# An antibody Fv on a GatB/Yqey family protein

The starting design is an antibody Fv modelled against a largely helical GatB/Yqey family protein from Katanobacteria. All structures and binding effects here, however plausible, are computed rather than measured.

Target: MTVAQIKLKLYEAQKGRDALRVSVLRYLLAAINNAEIAFRTQGKMLGAADVESIIEKQIEQRVDSIQSYKAGNRQDLVDNEAAEMRILKELLDDAQ

Starting design: VH: DVQLKQSGPGLVQPSQSLSITCTVSGFSLSLNSLHWVRQSPGKGLEWLGVIRYDGKTLYNAAFISRLTISKDNSKSQVFFKMNSLQANDTGIYYCGRLYLFSKRHYWGQGTSVTVSS VL: DIQMTQTTSSLSASLGDRVTISCRASQDVDDFLNWYQQKPDGTVKLLIYYASKLQSGVPSRFSGSGSGTDYSLTISNLEQEDIATYFCQQSYENPWTFGGGTKLEIK

The two are predicted to dock like this:
């Protein structure tokens, strides 16, 4: 999965007015940009495998949130996190 | 290509320490967590702990008093040290990049450890 | 901690058989359940992740099923190379935990 592929998916989500997907992809691209900056200060380039690691990290964050919301009986928040996680899982499935 | 290569001694005397270095390639330790698992004849597979991308560590409670995991991101190395080994610590010790949701799990080749009496 | 139970510790089968290995979690693990193969030489390989997804390079005769607390690994058309010990593992919460393993032998 490349940055260019994610940007294309963002463009398609914007055209389709998929607000949740737009939000998830923008947040992901911001995280990727931050990682690119950190790599550049070390003379390194961010590769496709690094992008997938960032996506997995954001999935882990959603799993943590889901467990917390389930413990608090907040099914509405569980559903929101699950929907965002589904978008991130699709990116990993497409790359695979 | 992703590789995890393990080094360290295979024979350890009782009460001594085990040190294993996991050297990784094909991914960055600043973006990935690295897990440690062992296989022993008496207990099967056991998760020992993890060092996260941000450097935080989590340990299995049974090992927390004698296990230290650390890393050097610039050298792509993760260091495993377990103190006070006994005969029942004999087994094969693995480092691994293990994900919650992805098919890209990779294991080191394993370090066979024998604790001689 | 989440306990993972594989009640069958050893299983014998013939080449070509269909084999099912069961795994039970002490609580719902929300499909965060993996299956690993350990060959006699000690090599450990992921077969199935997220309960039912096949890892790259794993033959399609391997499949995973189940949900909640009850999960299964199925091997269809058993081959000689499938002699191994199979472990389930939950990644729902730390500490990650493994089942005790099921050793598969060919009759």
């Amino acid at each position: 999965m490349t940055v260019a592929q994610i940007k294309l998916k963002l463009y398609e989500a914007q055209k389709g007015r998929d607000a949740l997907r737009v939000s998830v992809l923008r947040y992901l691209l911001a995280a990727i940009n931050n990682a690119e900056i950190a790599f550049r200060t070390q003379g390194k380039m961010l590769g496709a495998a690094d992008v997938e690691s960032i996506i997995e990290k954001q999935i882990e964050q959603r799993v943590d949130s889901i467990q917390s919301y389930k413990a608090g009986n907040r099914q509405d928040l569980v559903d929101n996190e699950a929907a965002e996680m589904r978008i991130l899982k699709e990116l990993l499935d497409d790359a695979q | 290509d992703v590789q995890l290569k393990q080094s360290g001694p295979g024979l350890v005397q009782p009460s001594q320490s085990l040190s294993i270095t996991c050297t990784v390639s094909g991914f960055s330790l600043s973006l990935n967590s690295l897990h440690w698992v062992r296989q022993s004849p008496g207990k099967g597979l056991e998760w020992l702990g993890v060092i996260r991308y941000d450097g935080k560590t989590l340990y299995n409670a049974a090992f927390i008093s004698r296990l230290t995991i650390s890393k050097d991101n610039s050298k792509s190395q993760v260091f495993f040290k377990m103190n006070s080994l006994q005969a029942n610590d004999t087994g094969i010790y693995y480092c691994g990049r293990l994900y919650l949701f992805s098919k890209r799990h990779y294991w080191g080749q394993g370090t066979s450890v024998t604790v001689s009496s | 901690d989440i306990q993972m139970t594989q009640t069958t510790s050893s299983l014998s089968a013939s080449l070509g058989d269909r084999v099912t290995i069961s795994c039970r979690a002490s609580q719902d693990v929300d499909d965060f359940l993996n299956w690993y193969q350990q060959k006699p030489d000690g090599t450990v390989k992921l077969l199935i992740y997220y309960a039912s997804k096949l890892q790259s390079g794993v033959p399609s005769r391997f499949s995973g099923s189940g949900s909640g607390t009850d999960y299964s690994l199925t091997i269809s058309n058993l081959e000689q190379e499938d002699i191994a010990t199979y472990f389930c593992q939950q990644s729902y919460e730390n500490p990650w935990t493994f089942g005790g393993g099921t050793k598969l032998e060919i009759k």

Residues are numbered sequentially along each chain, not by an antibody convention. The heavy-chain CDR-H3 loop lies against the target helix carrying E52, S53 and E56 and reaches toward the target's C-terminus. CDR-H1 rests against target F39, while the light chain meets target V63, Q67 and the stretch from M85 to Q96. Each mutant is compared with the parent sequence, the best design up to that point.

## CDR-H3, CDR-H1 and the light-chain framework

Heavy-chain R104Y is predicted to diminish binding. The arginine both packs against target E52 and forms a salt bridge with it. Tyrosine keeps only the packing, which suggests that a positive charge matters beside this glutamate.

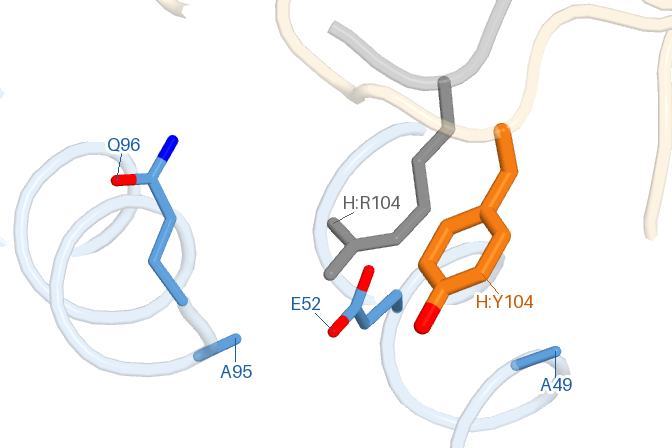
Heavy-chain R104Y near target E52 and Q96, with the old side chain in gray, the new one in orange and target residues in blue. The close-ups each come from a single predicted structure, whose polar contacts are dashed; some don't hold up in repeat predictions, and the text doesn't count them.

Heavy-chain L31M scores below the parent sequence. Leucine sits against target F39, D50 and I54, and methionine retains these while adding S53. The contacts do not explain the loss, though a longer, more flexible side chain may cost more to hold in place.

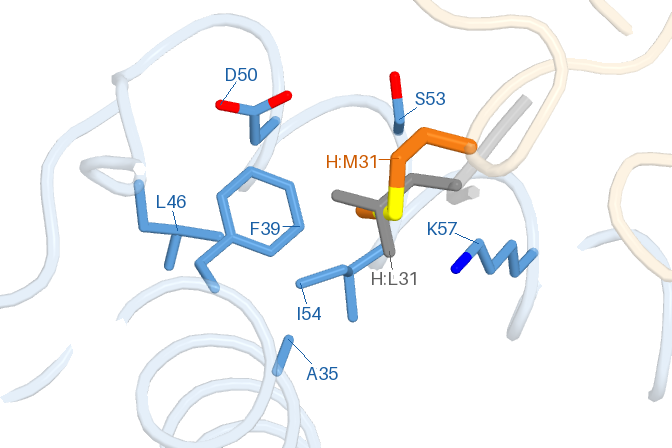
Heavy-chain L31M with target F39, D50, S53 and I54.

With light-chain Y49E, predicted affinity decreases sharply. This framework tyrosine hydrogen-bonds to target Q96, but the mutant cannot be placed reliably, so its contacts are unknown. Repulsion from nearby target D93 is one possible cause.

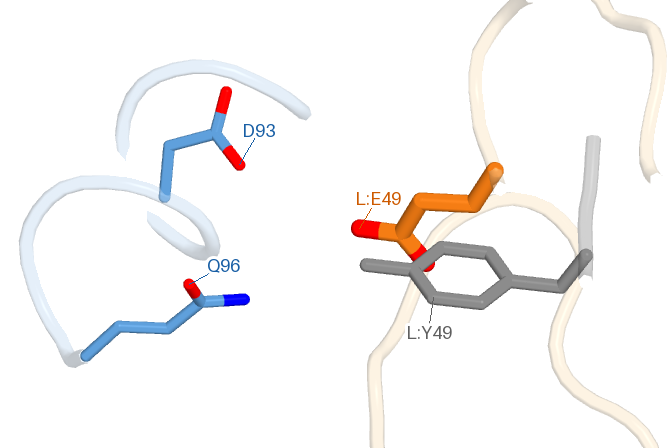
Light-chain Y49E with target D93 and Q96.

Heavy-chain S30I/R104I brings a large predicted loss. In the parent sequence, S30 only grazes target F39 and R104 pairs with target E52; the mutant has no trustworthy modelled position. Isoleucine cannot form that salt bridge, but the blame cannot be divided between the substitutions.

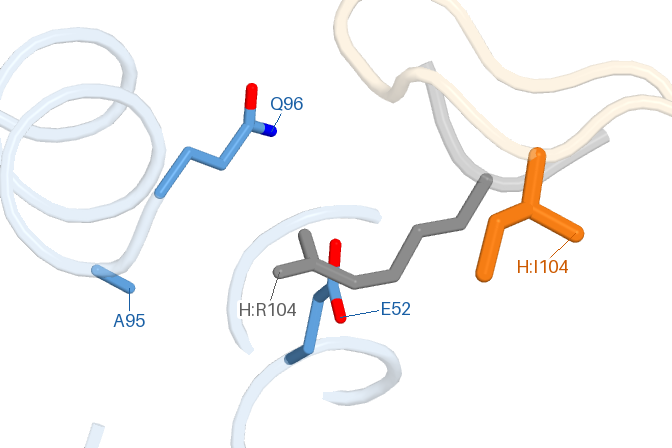
The heavy-chain R104I substitution with target E52 and Q96.

Light-chain Y49D is predicted to bind worse. Aspartate trades the hydrogen bond to target Q96 for a salt bridge with target K89, but lies close to the like-charged target D93. The Fv shifts, making new polar contacts while heavy-chain L31 leaves target D50 and I54 and heavy-chain Y99 loses its bond to target S53. Both acidic replacements at position 49 thus seem poorly suited to this surface.

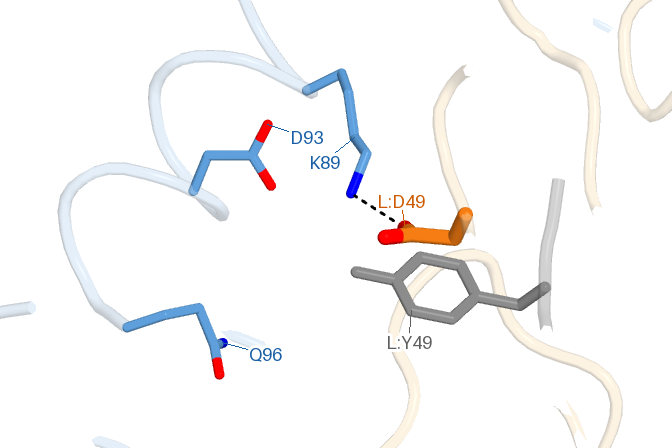
Light-chain Y49D with target K89, D93 and Q96.

Predicted affinity decreases with heavy-chain S30N. Serine brushes target F39, and asparagine brushes target Q42 instead. Such faint contacts offer no clear explanation.

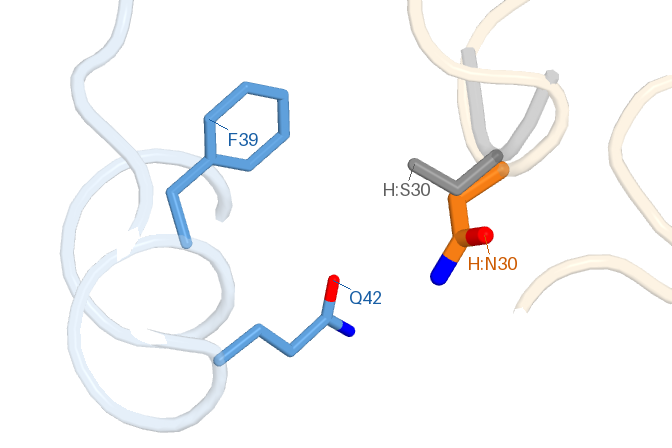
Heavy-chain S30N with target F39 and Q42.

## The light-chain loops near target V63

Light-chain Y92S is predicted to boost binding and enters the parent sequence. Tyrosine packs against target Q67 and hydrogen-bonds to it through the backbone, whereas serine hardly reaches target V63 or Q67. Elsewhere, heavy-chain R52 gains a salt bridge with target D64. The benefit may therefore be indirect, arising from how the rest of the Fv settles.

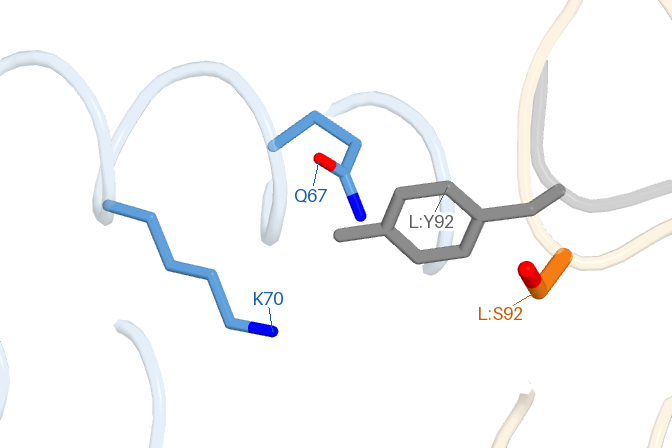
Light-chain Y92S with target Q67 and K70.

Light-chain F32Y gives a predicted loss. Phenylalanine lies against the nonpolar side chains of target V63 and M85, while tyrosine only skims target M85 and K89. Heavy-chain S102 also loses a backbone hydrogen bond to target E56. The added hydroxyl probably keeps the ring from seating on this greasy patch.

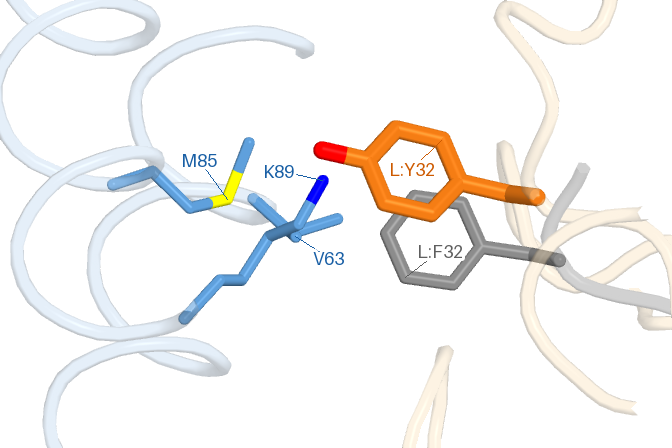
Light-chain F32Y with target V63, M85 and K89.

## The heavy-chain loops along the target helices

Heavy-chain S28Y scores about level with the parent sequence and is not kept. Serine contacts target F39, and tyrosine extends that packing to target K44 and D50, while heavy-chain R104 loses its packing on target E52. Covering more surface does not necessarily help.

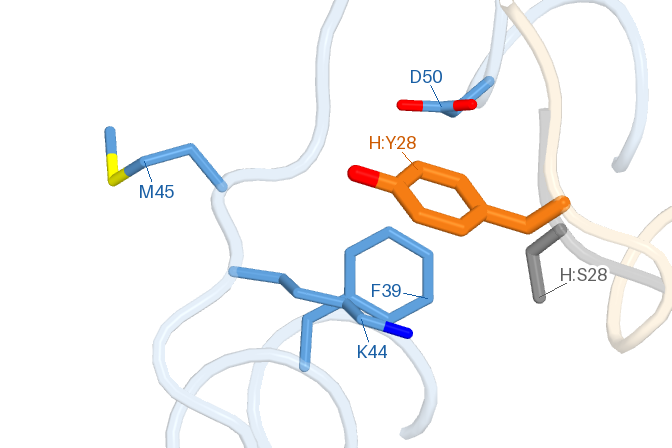
Heavy-chain S28Y with target F39, K44 and D50.

Heavy-chain Y99F is predicted to bind worse. Both rings pack against target E56, but only tyrosine hydrogen-bonds to target S53. Since the substitution removes just the hydroxyl, that bond is the likely difference.

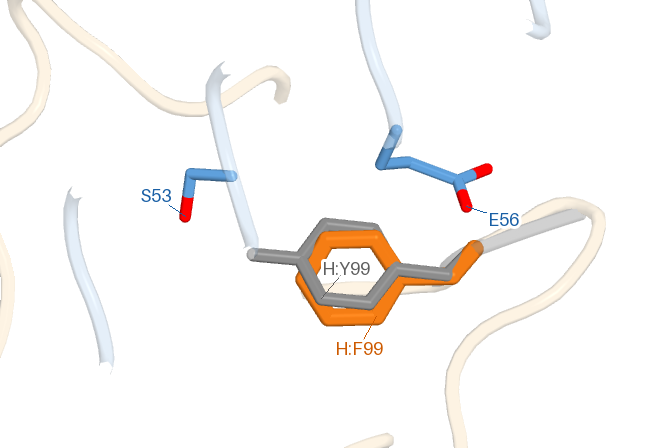
Heavy-chain Y99F with target S53 and E56.

Predicted affinity increases with heavy-chain F101Y, which is carried forward. Tyrosine preserves the backbone hydrogen bond to target E56 and the packing against target I59, K89, L92 and D93. It adds a hydrogen bond to D93, plausibly the source of the gain. Compare light-chain F32Y: the same hydroxyl seems useful when it finds a partner and the ring stays seated.

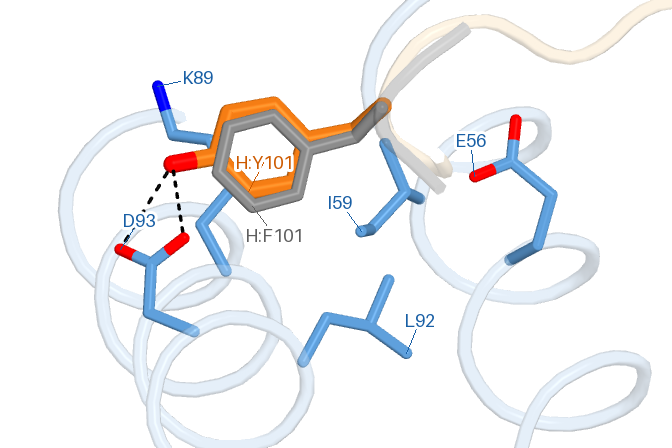
Heavy-chain F101Y with target E56, I59, K89, L92 and D93.

Heavy-chain Y53R leaves predicted binding essentially unchanged, so the tyrosine stays. Both residues pack against target K57. Arginine gives up a hydrogen bond to target Q61 for one to the backbone of target S53 and a salt bridge with target E60. Heavy-chain L31 and S102 lose contacts with target I54 and E56, respectively, perhaps cancelling any benefit.

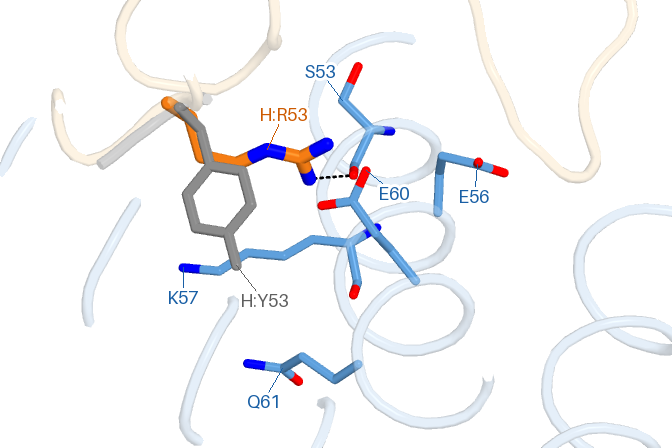
Heavy-chain Y53R with target S53, K57, E60 and Q61.

Heavy-chain Y99R/L100V scores above the parent sequence, and both substitutions are kept. Arginine preserves the hydrogen bond to target S53 and the packing on target E56. Valine keeps the backbone bond to E56 and the contact with target E60, but lacks leucine's reach to target I59 and V63. A positive charge may suit this acidic helix, yet no new contact accounts for the gain, and neither substitution can be credited alone.

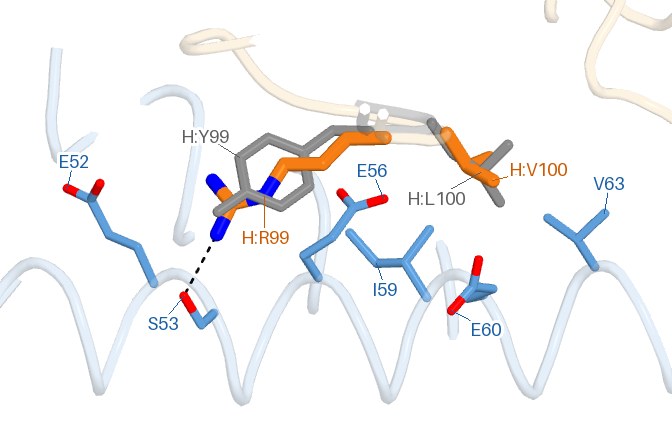
Heavy-chain Y99R/L100V with target S53, E56, I59, E60 and V63.

## CDR-L3 and CDR-H1 on the flanks

Light-chain S92W produces no clear predicted change and is set aside. Where serine makes only glancing contact, tryptophan packs against target V63, I66 and Q67 and restores the backbone bond to Q67. Heavy-chain R52 gains a salt bridge with target E60, while light-chain E93 leaves Q67. Because so large a ring is tolerated, simple relief of crowding is unlikely to explain serine's advantage over tyrosine.

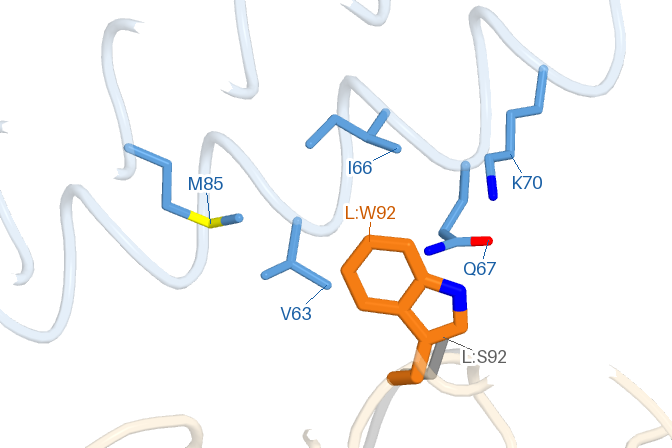
Light-chain S92W with target V63, I66 and Q67.

Heavy-chain L31R is predicted to diminish binding. Arginine keeps target F39 and reaches A35 but abandons D50 and I54. Heavy-chain R99 gains a salt bridge with target E56, while heavy-chain R52 loses its own with target D64 and V100 loses its backbone bond to E56. Together with L31M, this suggests that compact, branched leucine fits here better than long, flexible side chains.

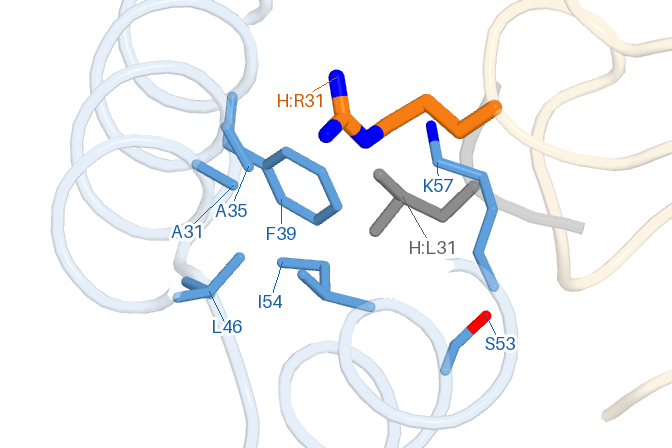
Heavy-chain L31R with target A35, F39 and I54.

Heavy-chain N32S combined with light-chain E93L scores about the same as the parent sequence, and neither is retained. Serine loses asparagine's hydrogen bond to target S53, while leucine packs on target Q67 as glutamate does. Heavy-chain R97 bonds to S53 as R99 lets go, and both arginines pair with target E56, but the salt bridge to target D64 disappears. These exchanges may balance out.

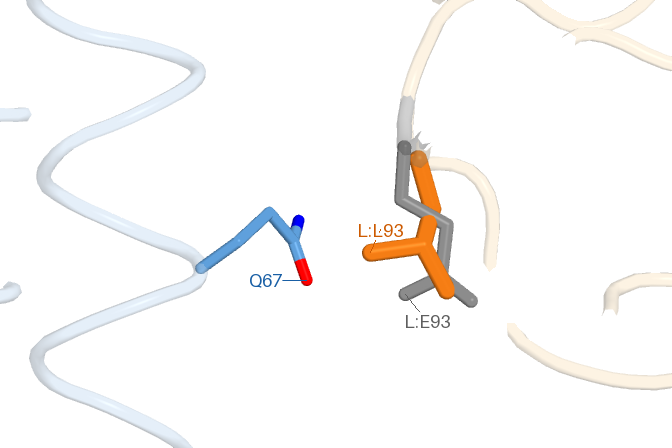
The light-chain E93L substitution with target Q67.

## What the target wants from a binder

The best design carries light-chain Y92S and heavy-chain Y99R/L100V/F101Y. It is predicted to bind far better than the start, with a confidently modelled interface.

Final design: VH: DVQLKQSGPGLVQPSQSLSITCTVSGFSLSLNSLHWVRQSPGKGLEWLGVIRYDGKTLYNAAFISRLTISKDNSKSQVFFKMNSLQANDTGIYYCGRLRVYSKRHYWGQGTSVTVSS VL: DIQMTQTTSSLSASLGDRVTISCRASQDVDDFLNWYQQKPDGTVKLLIYYASKLQSGVPSRFSGSGSGTDYSLTISNLEQEDIATYFCQQSSENPWTFGGGTKLEIK

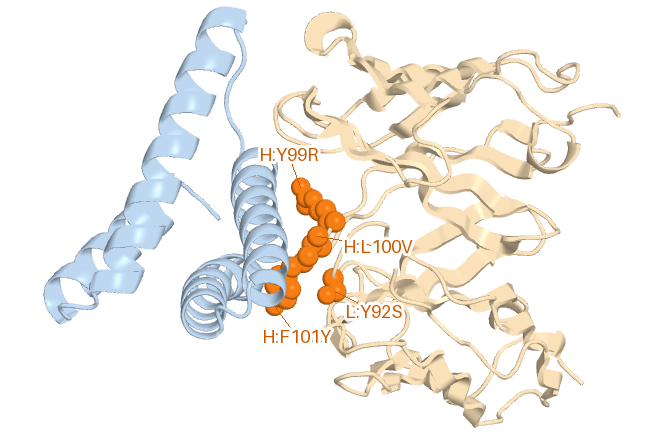
The whole final complex, with the target in pale blue, the binder in pale orange and side chains that differ from the start as orange spheres.

The predictions favor a CDR-H3 that answers the target's polar and acidic groups. In the heavy chain, that means a hydrogen-bonding side chain at 99 for target S53, backbone bonds from 100 and 101 to target E56, and arginine at 104 for target E52. Tyrosine at 101 covers target I59 and L92 while bonding to D93.

Around this core, they favor nonpolar side chains of the proper shape: heavy-chain L31 against target F39 and I54, and light-chain F32 against target V63 and M85. Heavy-chain R52 and light-chain K53 complement target D64 and D93, though neither is varied here. At light-chain 92, serine is sufficient.

The predictions argue against acidic residues at light-chain 49, long side chains at heavy-chain 31, asparagine at heavy-chain 30 and a hydroxyl on the light-chain 32 ring. They also disfavor losing the polar group at heavy-chain 99 or the charge at 104. Extra packing at heavy-chain 28 or light-chain 92 brings no predicted gain, so a new contact is best judged alongside whatever the rest of the interface gives up.